Client: The target is an anti-sigma factor antagonist from Actinomycetes, possibly just one domain of it. The site is a patch of helices and loops, and my binder is an antibody Fv.

Target: MSPLTTTHHATATGPVLRVGGDLDYEHAPALREHVERVVLTPGQCLTVDLSDLQFCDSSGITALLAARRHTQAAGAALVLAHVPANTLRILAIVGLDQVFTIHPGSGTV

Starting design: VH: EVQLVESGGGLVQPGGSLRLSCAASGFTFSSYFMSWVRQAPGKGLEWVSLIRSDGDRSYYADSVKGRFTISRDNSKNTLYLQMNSLRAEDTAVYYCARDISDYAPRAFDVWGQGTLVTVSS VL: DIQMTQSPSSLSASVGDRVTITCQASQDILIFLNWYQQKPGKAPKLLIYDASNLHTGVPSRFSGSGSGTDFTFTISSLQPEDIATYYCQQGDSSISTFGQGTKVEIK

Modelled complex:
């Protein structure tokens, strides 16, 4: 199985969390656990960078929603960046492309 | 016409092995996720395994992990299920199923007719 | 695992009756819920995908609705050829799960 990889680093406007590999039922808990470890202060923006994401199913989408809920509870915002075309299709099917803030240029490739 | 045809079922002793095949025709096999779904006599449907379109990843129900191996040969338009260490509870009709989506698993839109596997002493 | 609970397990109805089957997921699956028909001795057939979309060639008397955890499948006017077992299934996951099935018979 391709493992899920999650790493983060700080920037001037907030942390950037890079997510790669497979975001599915088996690996969604690891994303949720990592998001809980990211330090967030009110007014910051957590950028979730999906440029290395290889696969995402409905469990993966639910985990991204949980991440958004967590950042909102911390008084922060969440932005999805570099969303793969296939993941953007799934988001659009459920209308969540209107719920998430998605950086321009997502879905290109 | 889109078709899936399973073969390789039969009677096997507990602890034995059997290899199922599913021949695909009428569509671009290499573009689709494929699954095996089984149904014990008089029972409901149980998903068994899924393989991605290029064969790079495979997924298994807990009930078969470590005993069954799904594979595909895209050059032959054929899906396989190698079943080892068979148990009585593996007795079922085994269906080959195509996923409707070419990018993520969603629904099974094409099914074969099934092949019966009986595990009995 | 995501558990799918179907109700009822069986039903009898007359030709022309409205038939309703429900499916409940043990956790939020958004709209990723499918419905299949299986006639005796035959392979399952996809009727509805993503909660409410009719698959190609499926008669309009079949419909589905719901989101989250609670889903409904409806036959608006039961026909003799609709005698079958109906299954819900959550898809788009590395572990797909079927409901236990609902057997529909004609009185």
């Amino acid at each position: 199985m391709s493992p899920l990889t999650t790493t983060h680093h700080a920037t001037a406007t907030g942390p950037v969390l890079r997510v790669g590999g497979d975001l599915d039922y088996e690996h969604a808990p690891a994303l949720r656990e990592h998001v809980e470890r990211v330090v967030l202060t009110p007014g910051q923006c957590l950028t979730v960078d999906l440029s290395d994401l290889q696969f995402c199913d409905s469990s993966g989408i639910t985990a991204l929603l949980a991440a958004r809920r967590h950042t909102q509870a911390a008084g922060a915002a969440l932005v999805l960046a570099h969303v793969p075309a296939n993941t953007l299709r799934i988001l659009a099917i459920v209308g969540l492309d209107q719920v998430f803030t998605i950086h321009p240029g997502s879905g290109t490739v | 016409e889109v078709q899936l045809v399973e073969s390789g079922g039969g009677l096997v002793q507990p602890g034995g092995s059997l290899r199922l095949s599913c021949a695909a025709s009428g569509f671009t096999f290499s573009s689709y996720f494929m699954s095996w779904v089984r149904q014990a006599p008089g029972k409901g449907l149980e998903w068994v395994s899924l393989i991605r379109s290029d064969g790079d990843r495979s997924y298994y129900a807990d009930s078969v992990k470590g005993r069954f191996t799904i594979s595909r040969d895209n050059s032959k338009n054929t899906l396989y299920l190698q079943m080892n260490s068979l148990r009585a509870e593996d007795t079922a009709v085994y269906y080959c199923a195509r996923d409707i989506s070419d990018y993520a698993p969603r629904a099974f839109d094409v099914w074969g007719q099934g092949t019966l596997v009986t595990v009995s002493s | 695992d995501i558990q799918m609970t179907q109700s009822p397990s069986s039903l009898s109805a007359s030709v022309g009756d409205r038939v309703t089957i429900t499916c409940q997921a043990s956790q939020d699956i958004l709209i990723f819920l499918n419905w299949y028909q299986q006639k005796p001795g035959k392979a399952p057939k996809l009727l509805i995908y993503d909660a409410s979309n009719l698959h190609t060639g499926v008669p309009s008397r079949f419909s589905g609705s719901g989101s989250g955890t609670d889903f409904t499948f409806t036959i608006s006017s039961l026909q003799p050829e609709d005698i079958a077992t109906y299954y819900c299934q959550q898809g788009d996951s590395s572990i797909s799960t079927f409901g236990q099935g609902t057997k529909v018979e004609i009185k």

Consultant: The site mixes acidic loop residues, such as Asp22 and Asp57, with nonpolar helix residues, such as Ile90 and Val94. Target residues carry no prefix, while H: and L: mark the binder's heavy and light chains, each numbered sequentially. Every structure and outcome here is a model's prediction, with no assay behind it.

Client: What does the swap H:Y103L do?

Consultant: It is expected to hurt. H:Tyr103, in CDR-H3, rests against Asn86, Arg89 and Ile90, and with leucine the model cannot place the binder reliably. A broad ring probably covers this helix better than a shorter, branched side chain.

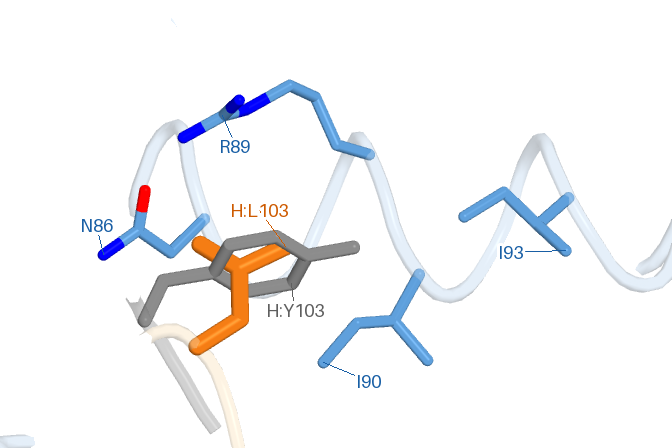
H:Y103L near Asn86, Arg89, Ile90 and Ile93, with the old side chain gray, the new one orange and the target's residues blue. Throughout, dashed lines are the polar contacts of just the one model drawn; the text counts only contacts that most of the models share.

Client: And H:R52Y, in CDR-H2?

Consultant: This mutant is expected to be a much weaker binder. H:Arg52 forms a salt bridge with Asp22 and lies against Phe55. Tyrosine cannot pair charges, but with no trustworthy pose for the mutant, the cause stays open.

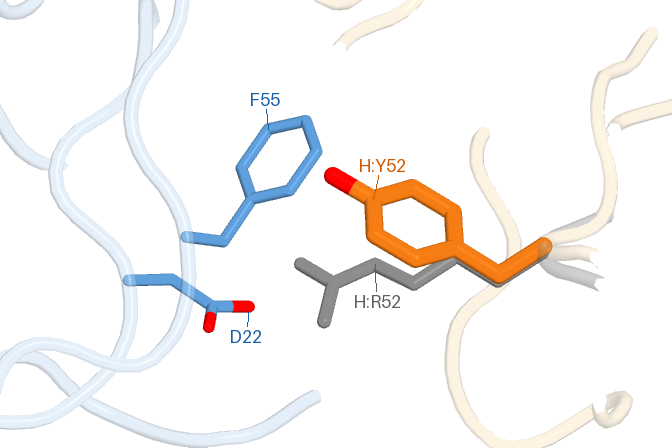
H:R52Y beside Asp22 and Phe55, with the mutant laid onto the earlier design's pose.

Client: How does L:L30S fare?

Consultant: It is expected to hurt badly. L:Leu30, in CDR-L1, nestles against Ile61 and Val94, while the serine version finds no dependable placement. Small, polar serine presumably leaves that greasy surface uncovered.

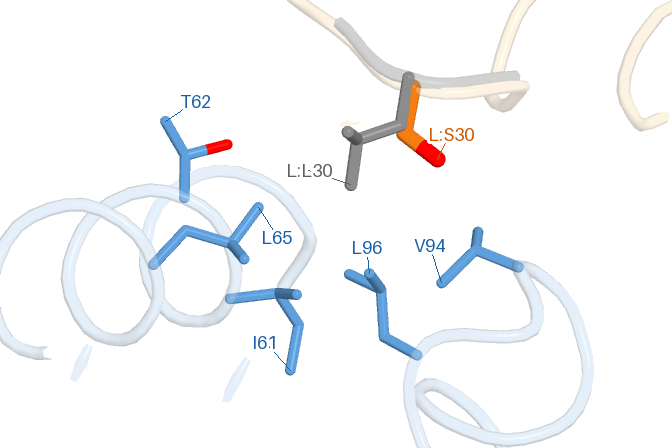
L:L30S near Ile61, Leu65 and Val94, with the mutant overlaid on the earlier design's pose.

Client: What about H:R106F?

Consultant: Expect a far weaker binder. H:Arg106, in CDR-H3, only grazes Ile93, yet the mutant's docking is uncertain. So light a contact does not explain this; the arginine may support the loop's shape.

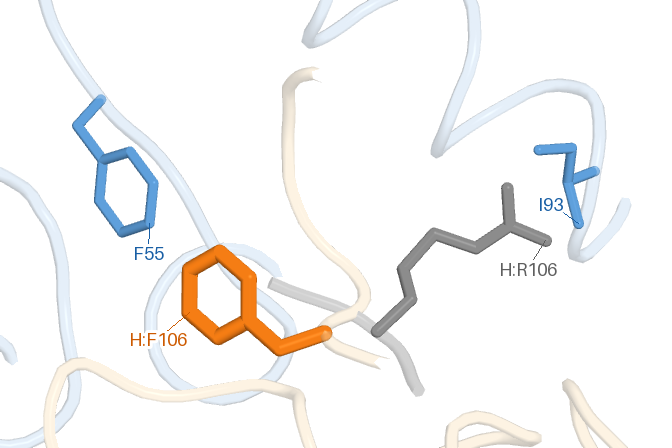
H:R106F with the target's Phe55 and Ile93.

Client: Suppose we take H:R52F.

Consultant: Little change in binding is expected, so the starting design stays. Phenylalanine gives up the Asp22 salt bridge but still meets Phe55. L:Ser94 gains contact with Asp24, while H:Phe33 loses Phe55, H:Tyr103 loses Asn86 and L:Asp92 stops nestling against Ser58. The salt bridge thus appears dispensable, and tyrosine's trouble may lie in its extra hydroxyl.

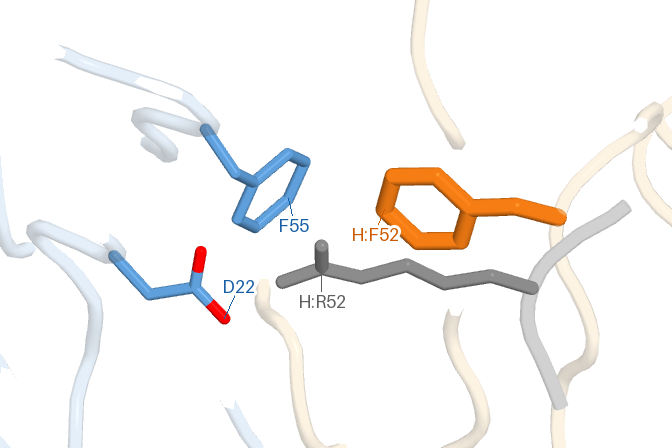
H:R52F next to Asp22 and Phe55.

Client: What happens with H:Y59N?

Consultant: That swap is expected to hurt a great deal. H:Tyr59, in CDR-H2, just brushes Asp22, Asp24 and Phe55, and asparagine leaves the pose unresolved. Tyrosine's reach may matter more than these faint contacts suggest.

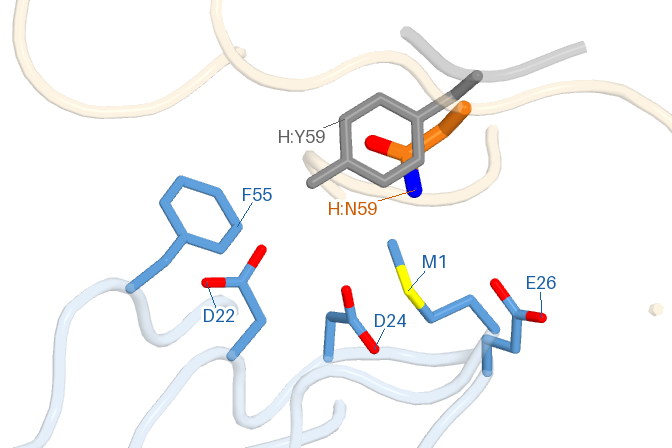
H:Y59N near Asp22, Asp24, Glu26 and Phe55.

Client: And H:A104F, in CDR-H3?

Consultant: The mutant is expected to be a stronger binder, and becomes the best design so far. Alanine hardly reaches Phe55, Cys56 and Ile90, whereas phenylalanine settles against Ile90 and Ile93. The ring likely fills spare room and shields those isoleucines from water.

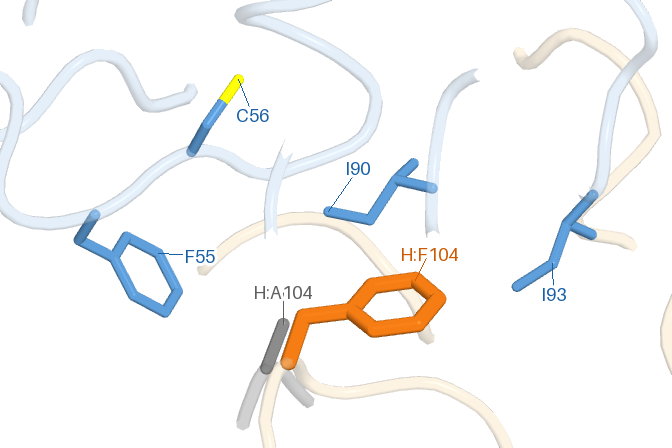
H:A104F among Phe55, Cys56, Ile90 and Ile93.

Client: With that carried forward, what does H:Y59F do?

Consultant: It is expected to hurt. Of tyrosine's light contacts with Asp22, Asp24 and Phe55, phenylalanine keeps only the one with Asp24. Taken with the asparagine mutant, this suggests the position favors a hydroxyl held out on a ring toward the aspartates.

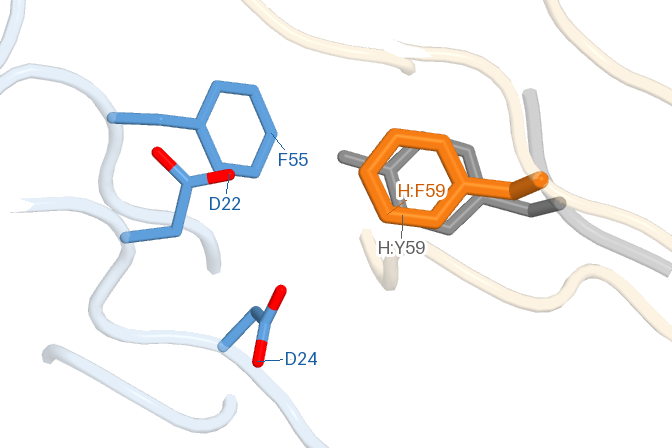
H:Y59F beside Asp22, Asp24 and Phe55.

Client: How about L:D50A, in CDR-L2?

Consultant: A much weaker binder is expected. L:Asp50 merely skims Ile93, and the alanine mutant has no reliable pose. The target contacts offer no explanation, though the aspartate might help organize neighboring binder loops.

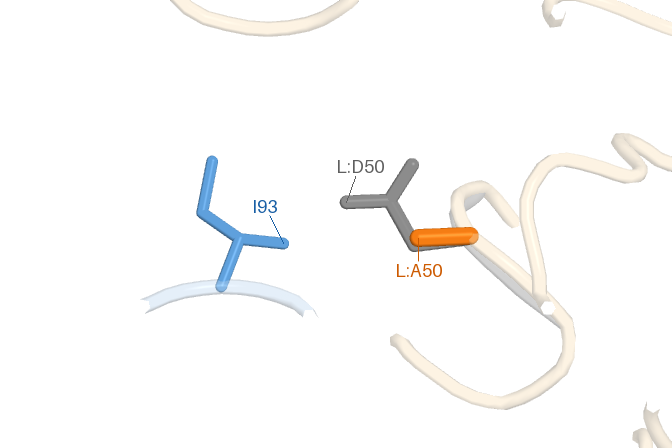
L:D50A near Ile93, with the mutant superimposed on the earlier design's pose.

Client: What comes of H:F104Y?

Consultant: It is expected to be a weaker binder than the best design so far. The ring keeps Ile90 but trades Ile93 for Asp57 and a hydrogen bond to the Ser58 backbone. L:Ser94 also gains a hydrogen bond to Asp57. Burying Ile93 seems worth more than these polar contacts, which fits phenylalanine's advantage over alanine too.

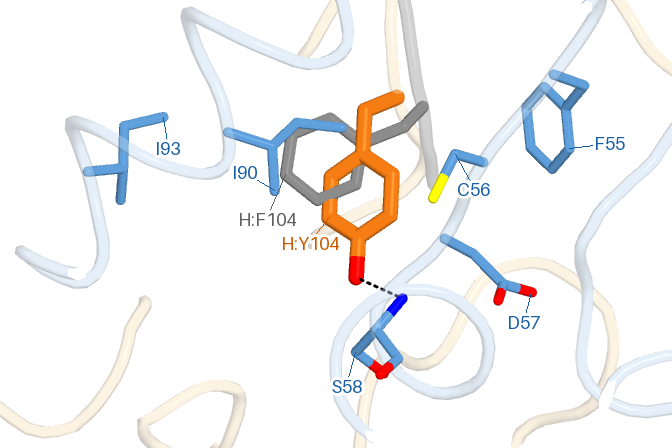
H:F104Y with Asp57, Ser58, Ile90 and Ile93.

Client: And H:D102P?

Consultant: This swap is expected to hurt. H:Asp102 sits at the fringe of Arg89, while proline holds no lasting target contact. L:Ser94 picks up a hydrogen bond to Asp57, but H:Tyr103 slips off Ile90. Proline may constrain CDR-H3 awkwardly, besides removing a charge that complements Arg89.

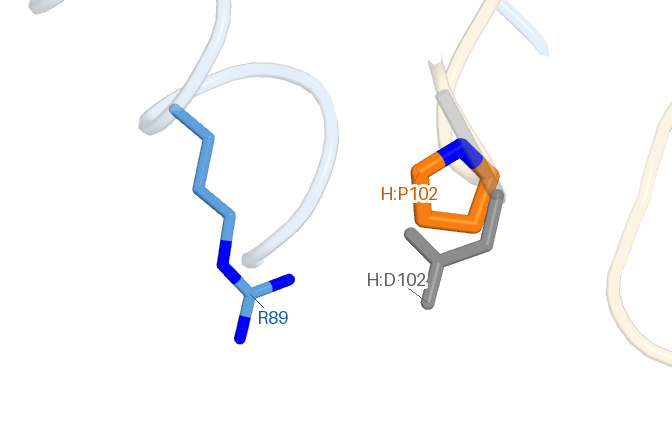
H:D102P near Arg89.

Client: What does L:I31W do in CDR-L1?

Consultant: It is expected to hurt severely. Isoleucine leans on Val94, and tryptophan reaches both Val94 and Leu96. However, H:Phe104 loses Ile93, H:Pro105 loses Phe55 and L:Leu30 loses Ile61. The bulky ring probably wedges the rest of the interface out of place.

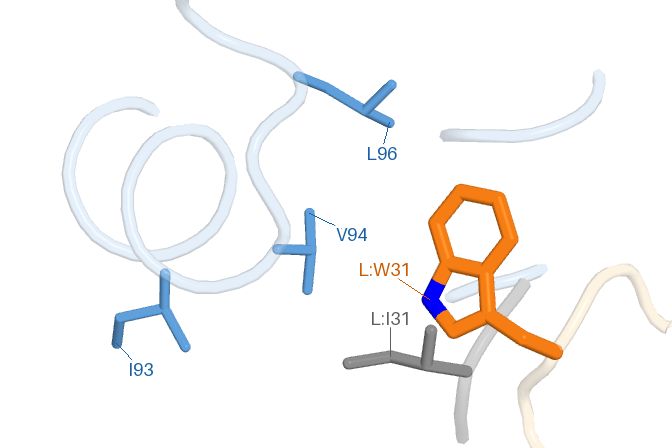
L:I31W beside Ile93, Val94 and Leu96.

Client: How does L:I95L compare?

Consultant: It is expected to bind about as well, and is not kept. Either side chain at this CDR-L3 position rests on Tyr25, so the exact branching seems unimportant.

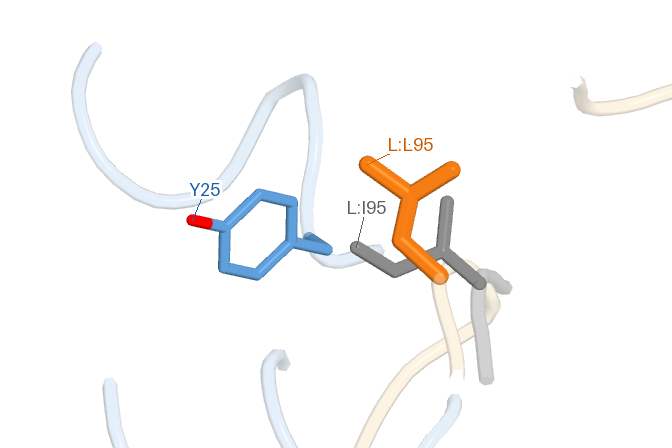
L:I95L next to Tyr25.

Client: What about L:D92H, also in CDR-L3?

Consultant: This mutant is expected to be a much stronger binder, making it the best design so far. Aspartate hydrogen-bonds to Ser58, including backbone to backbone. Histidine still hydrogen-bonds to Ser58, lies against Ser58 and Ser59, and pairs its backbone with that of Ser59.

Farther away, H:Arg57 gains salt bridges with Asp24 and Glu26, and H:Tyr59 a hydrogen bond to Asp24. Meanwhile L:Asp1 and L:Ile95 let go of Tyr25. Removing a negative charge near an acidic surface, while adding a polar ring, plausibly lets the whole binder seat better.

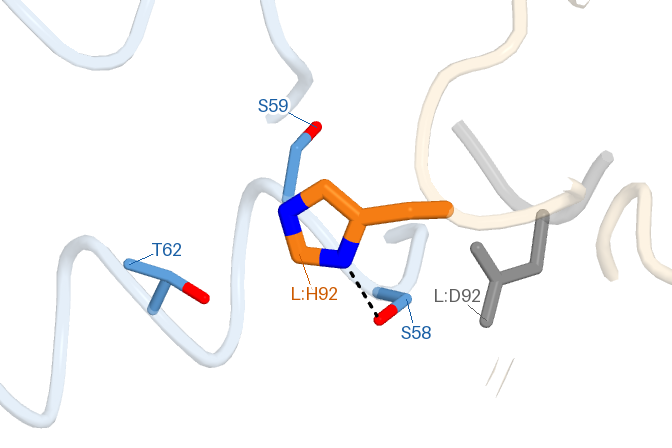
L:D92H with Ser58, Ser59 and Thr62.

Client: Building on that, what does H:D54S do?

Consultant: It is expected to make no real difference, and is left out. Neither aspartate nor serine at this CDR-H2 position stays in touch with the target, so the charge here probably matters little.

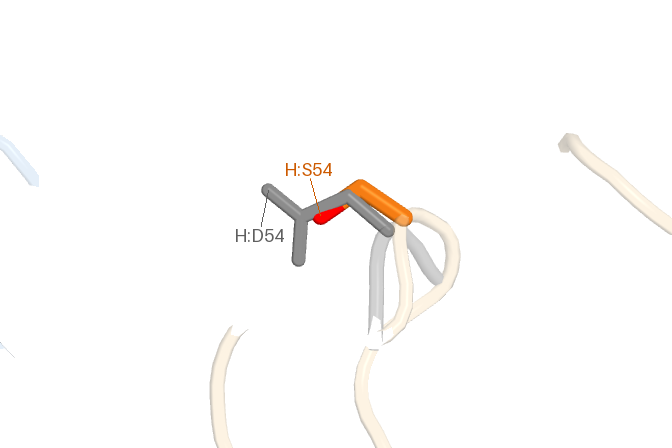
H:D54S, with no target residue close enough to be drawn.

Client: And its neighbor, H:S53A?

Consultant: Predicted binding stays about level, so serine remains. Neither residue engages the target consistently. H:Phe104 picks up contact with Asp57, to no evident benefit.

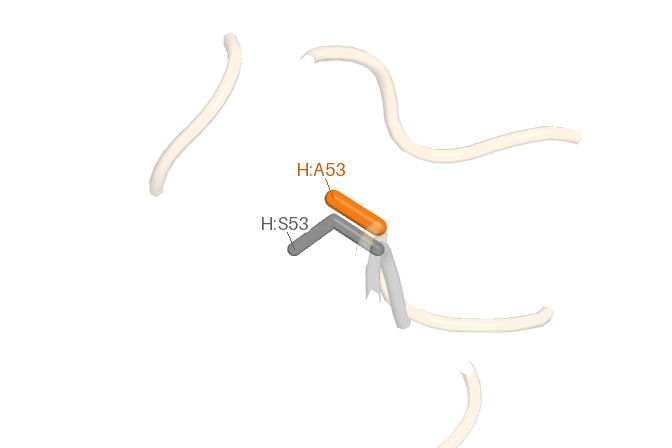
H:S53A, with no target residue within drawing range.

Client: How does L:F32H turn out?

Consultant: A far weaker binder is expected. L:Phe32, in CDR-L1, covers Ser58, Ile93 and Val94. Histidine retains Ser58 and Val94 and adds a hydrogen bond to Ser58, but loses Ile93. L:Ile31 takes up contact with Ile93, and H:Pro105 parts from Asp57. A smaller, polar ring is likely a poor match for this hydrophobic patch.

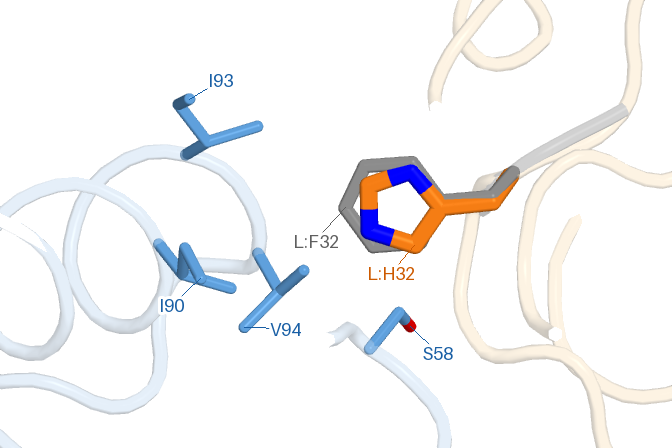
L:F32H among Ser58, Ile90, Ile93 and Val94.

Client: What of H:G55N, in CDR-H2?

Consultant: It is expected to help, and is kept. Neither glycine nor asparagine holds a contact with the target, and H:Pro105 loses its touch on Asp57. The contacts do not explain the gain; asparagine might steady the loop's turn.

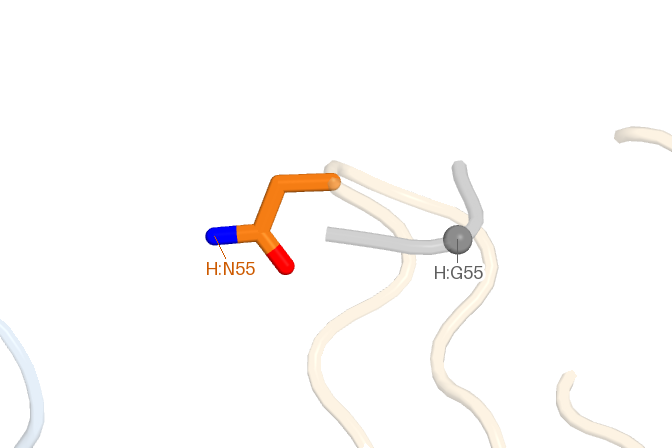
H:G55N, with the old binder laid onto the new pose and no target residue near enough to be drawn.

Client: Which design is best overall?

Consultant: The one combining H:A104F, L:D92H and H:G55N. It is expected to be a much stronger binder than the start, and its interface is modelled with confidence.

Final design: VH: EVQLVESGGGLVQPGGSLRLSCAASGFTFSSYFMSWVRQAPGKGLEWVSLIRSDNDRSYYADSVKGRFTISRDNSKNTLYLQMNSLRAEDTAVYYCARDISDYFPRAFDVWGQGTLVTVSS VL: DIQMTQSPSSLSASVGDRVTITCQASQDILIFLNWYQQKPGKAPKLLIYDASNLHTGVPSRFSGSGSGTDFTFTISSLQPEDIATYYCQQGHSSISTFGQGTKVEIK

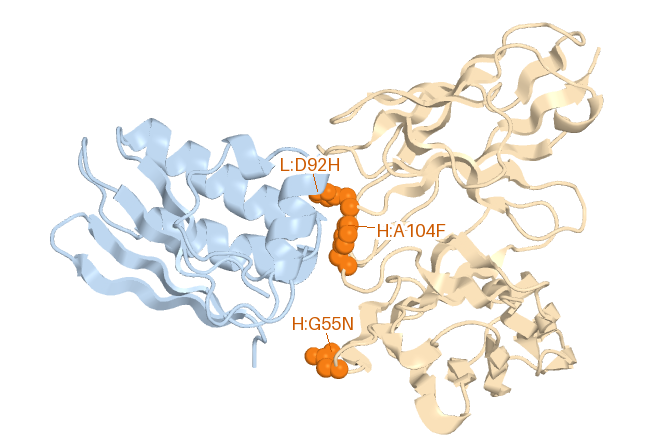
The whole final complex, with the target pale blue, the binder pale orange and side chains that differ from the start as orange spheres.

Client: So what does this target want from a binder?

Consultant: The predictions favor well-fitted nonpolar cover for Ile61, Ile90, Ile93 and Val94. That comes from phenylalanines at H:104 and L:32, aliphatic side chains at L:30 and L:31, and H:Tyr103, which also spans Asn86 and Arg89. At Ser58 and Ser59, they favor histidine over aspartate at L:92.

On the acidic side, H:Arg57 pairs with Asp22, Asp24 and Glu26, and H:Tyr59 donates a hydrogen bond to Asp24. H:Phe33, H:Arg52 and H:Pro105 gather around Phe55, with phenylalanine tolerated at H:52 but tyrosine disfavored.

The predictions argue against trading hydrophobic contact for hydrogen bonds at H:104 or L:32, shrinking L:Leu30 or H:Tyr103, removing the H:Tyr59 hydroxyl, or crowding L:31 with tryptophan. They also favor keeping H:Asp102, H:Arg106 and L:Asp50 despite their faint contacts, and asparagine over glycine at H:55, away from the target.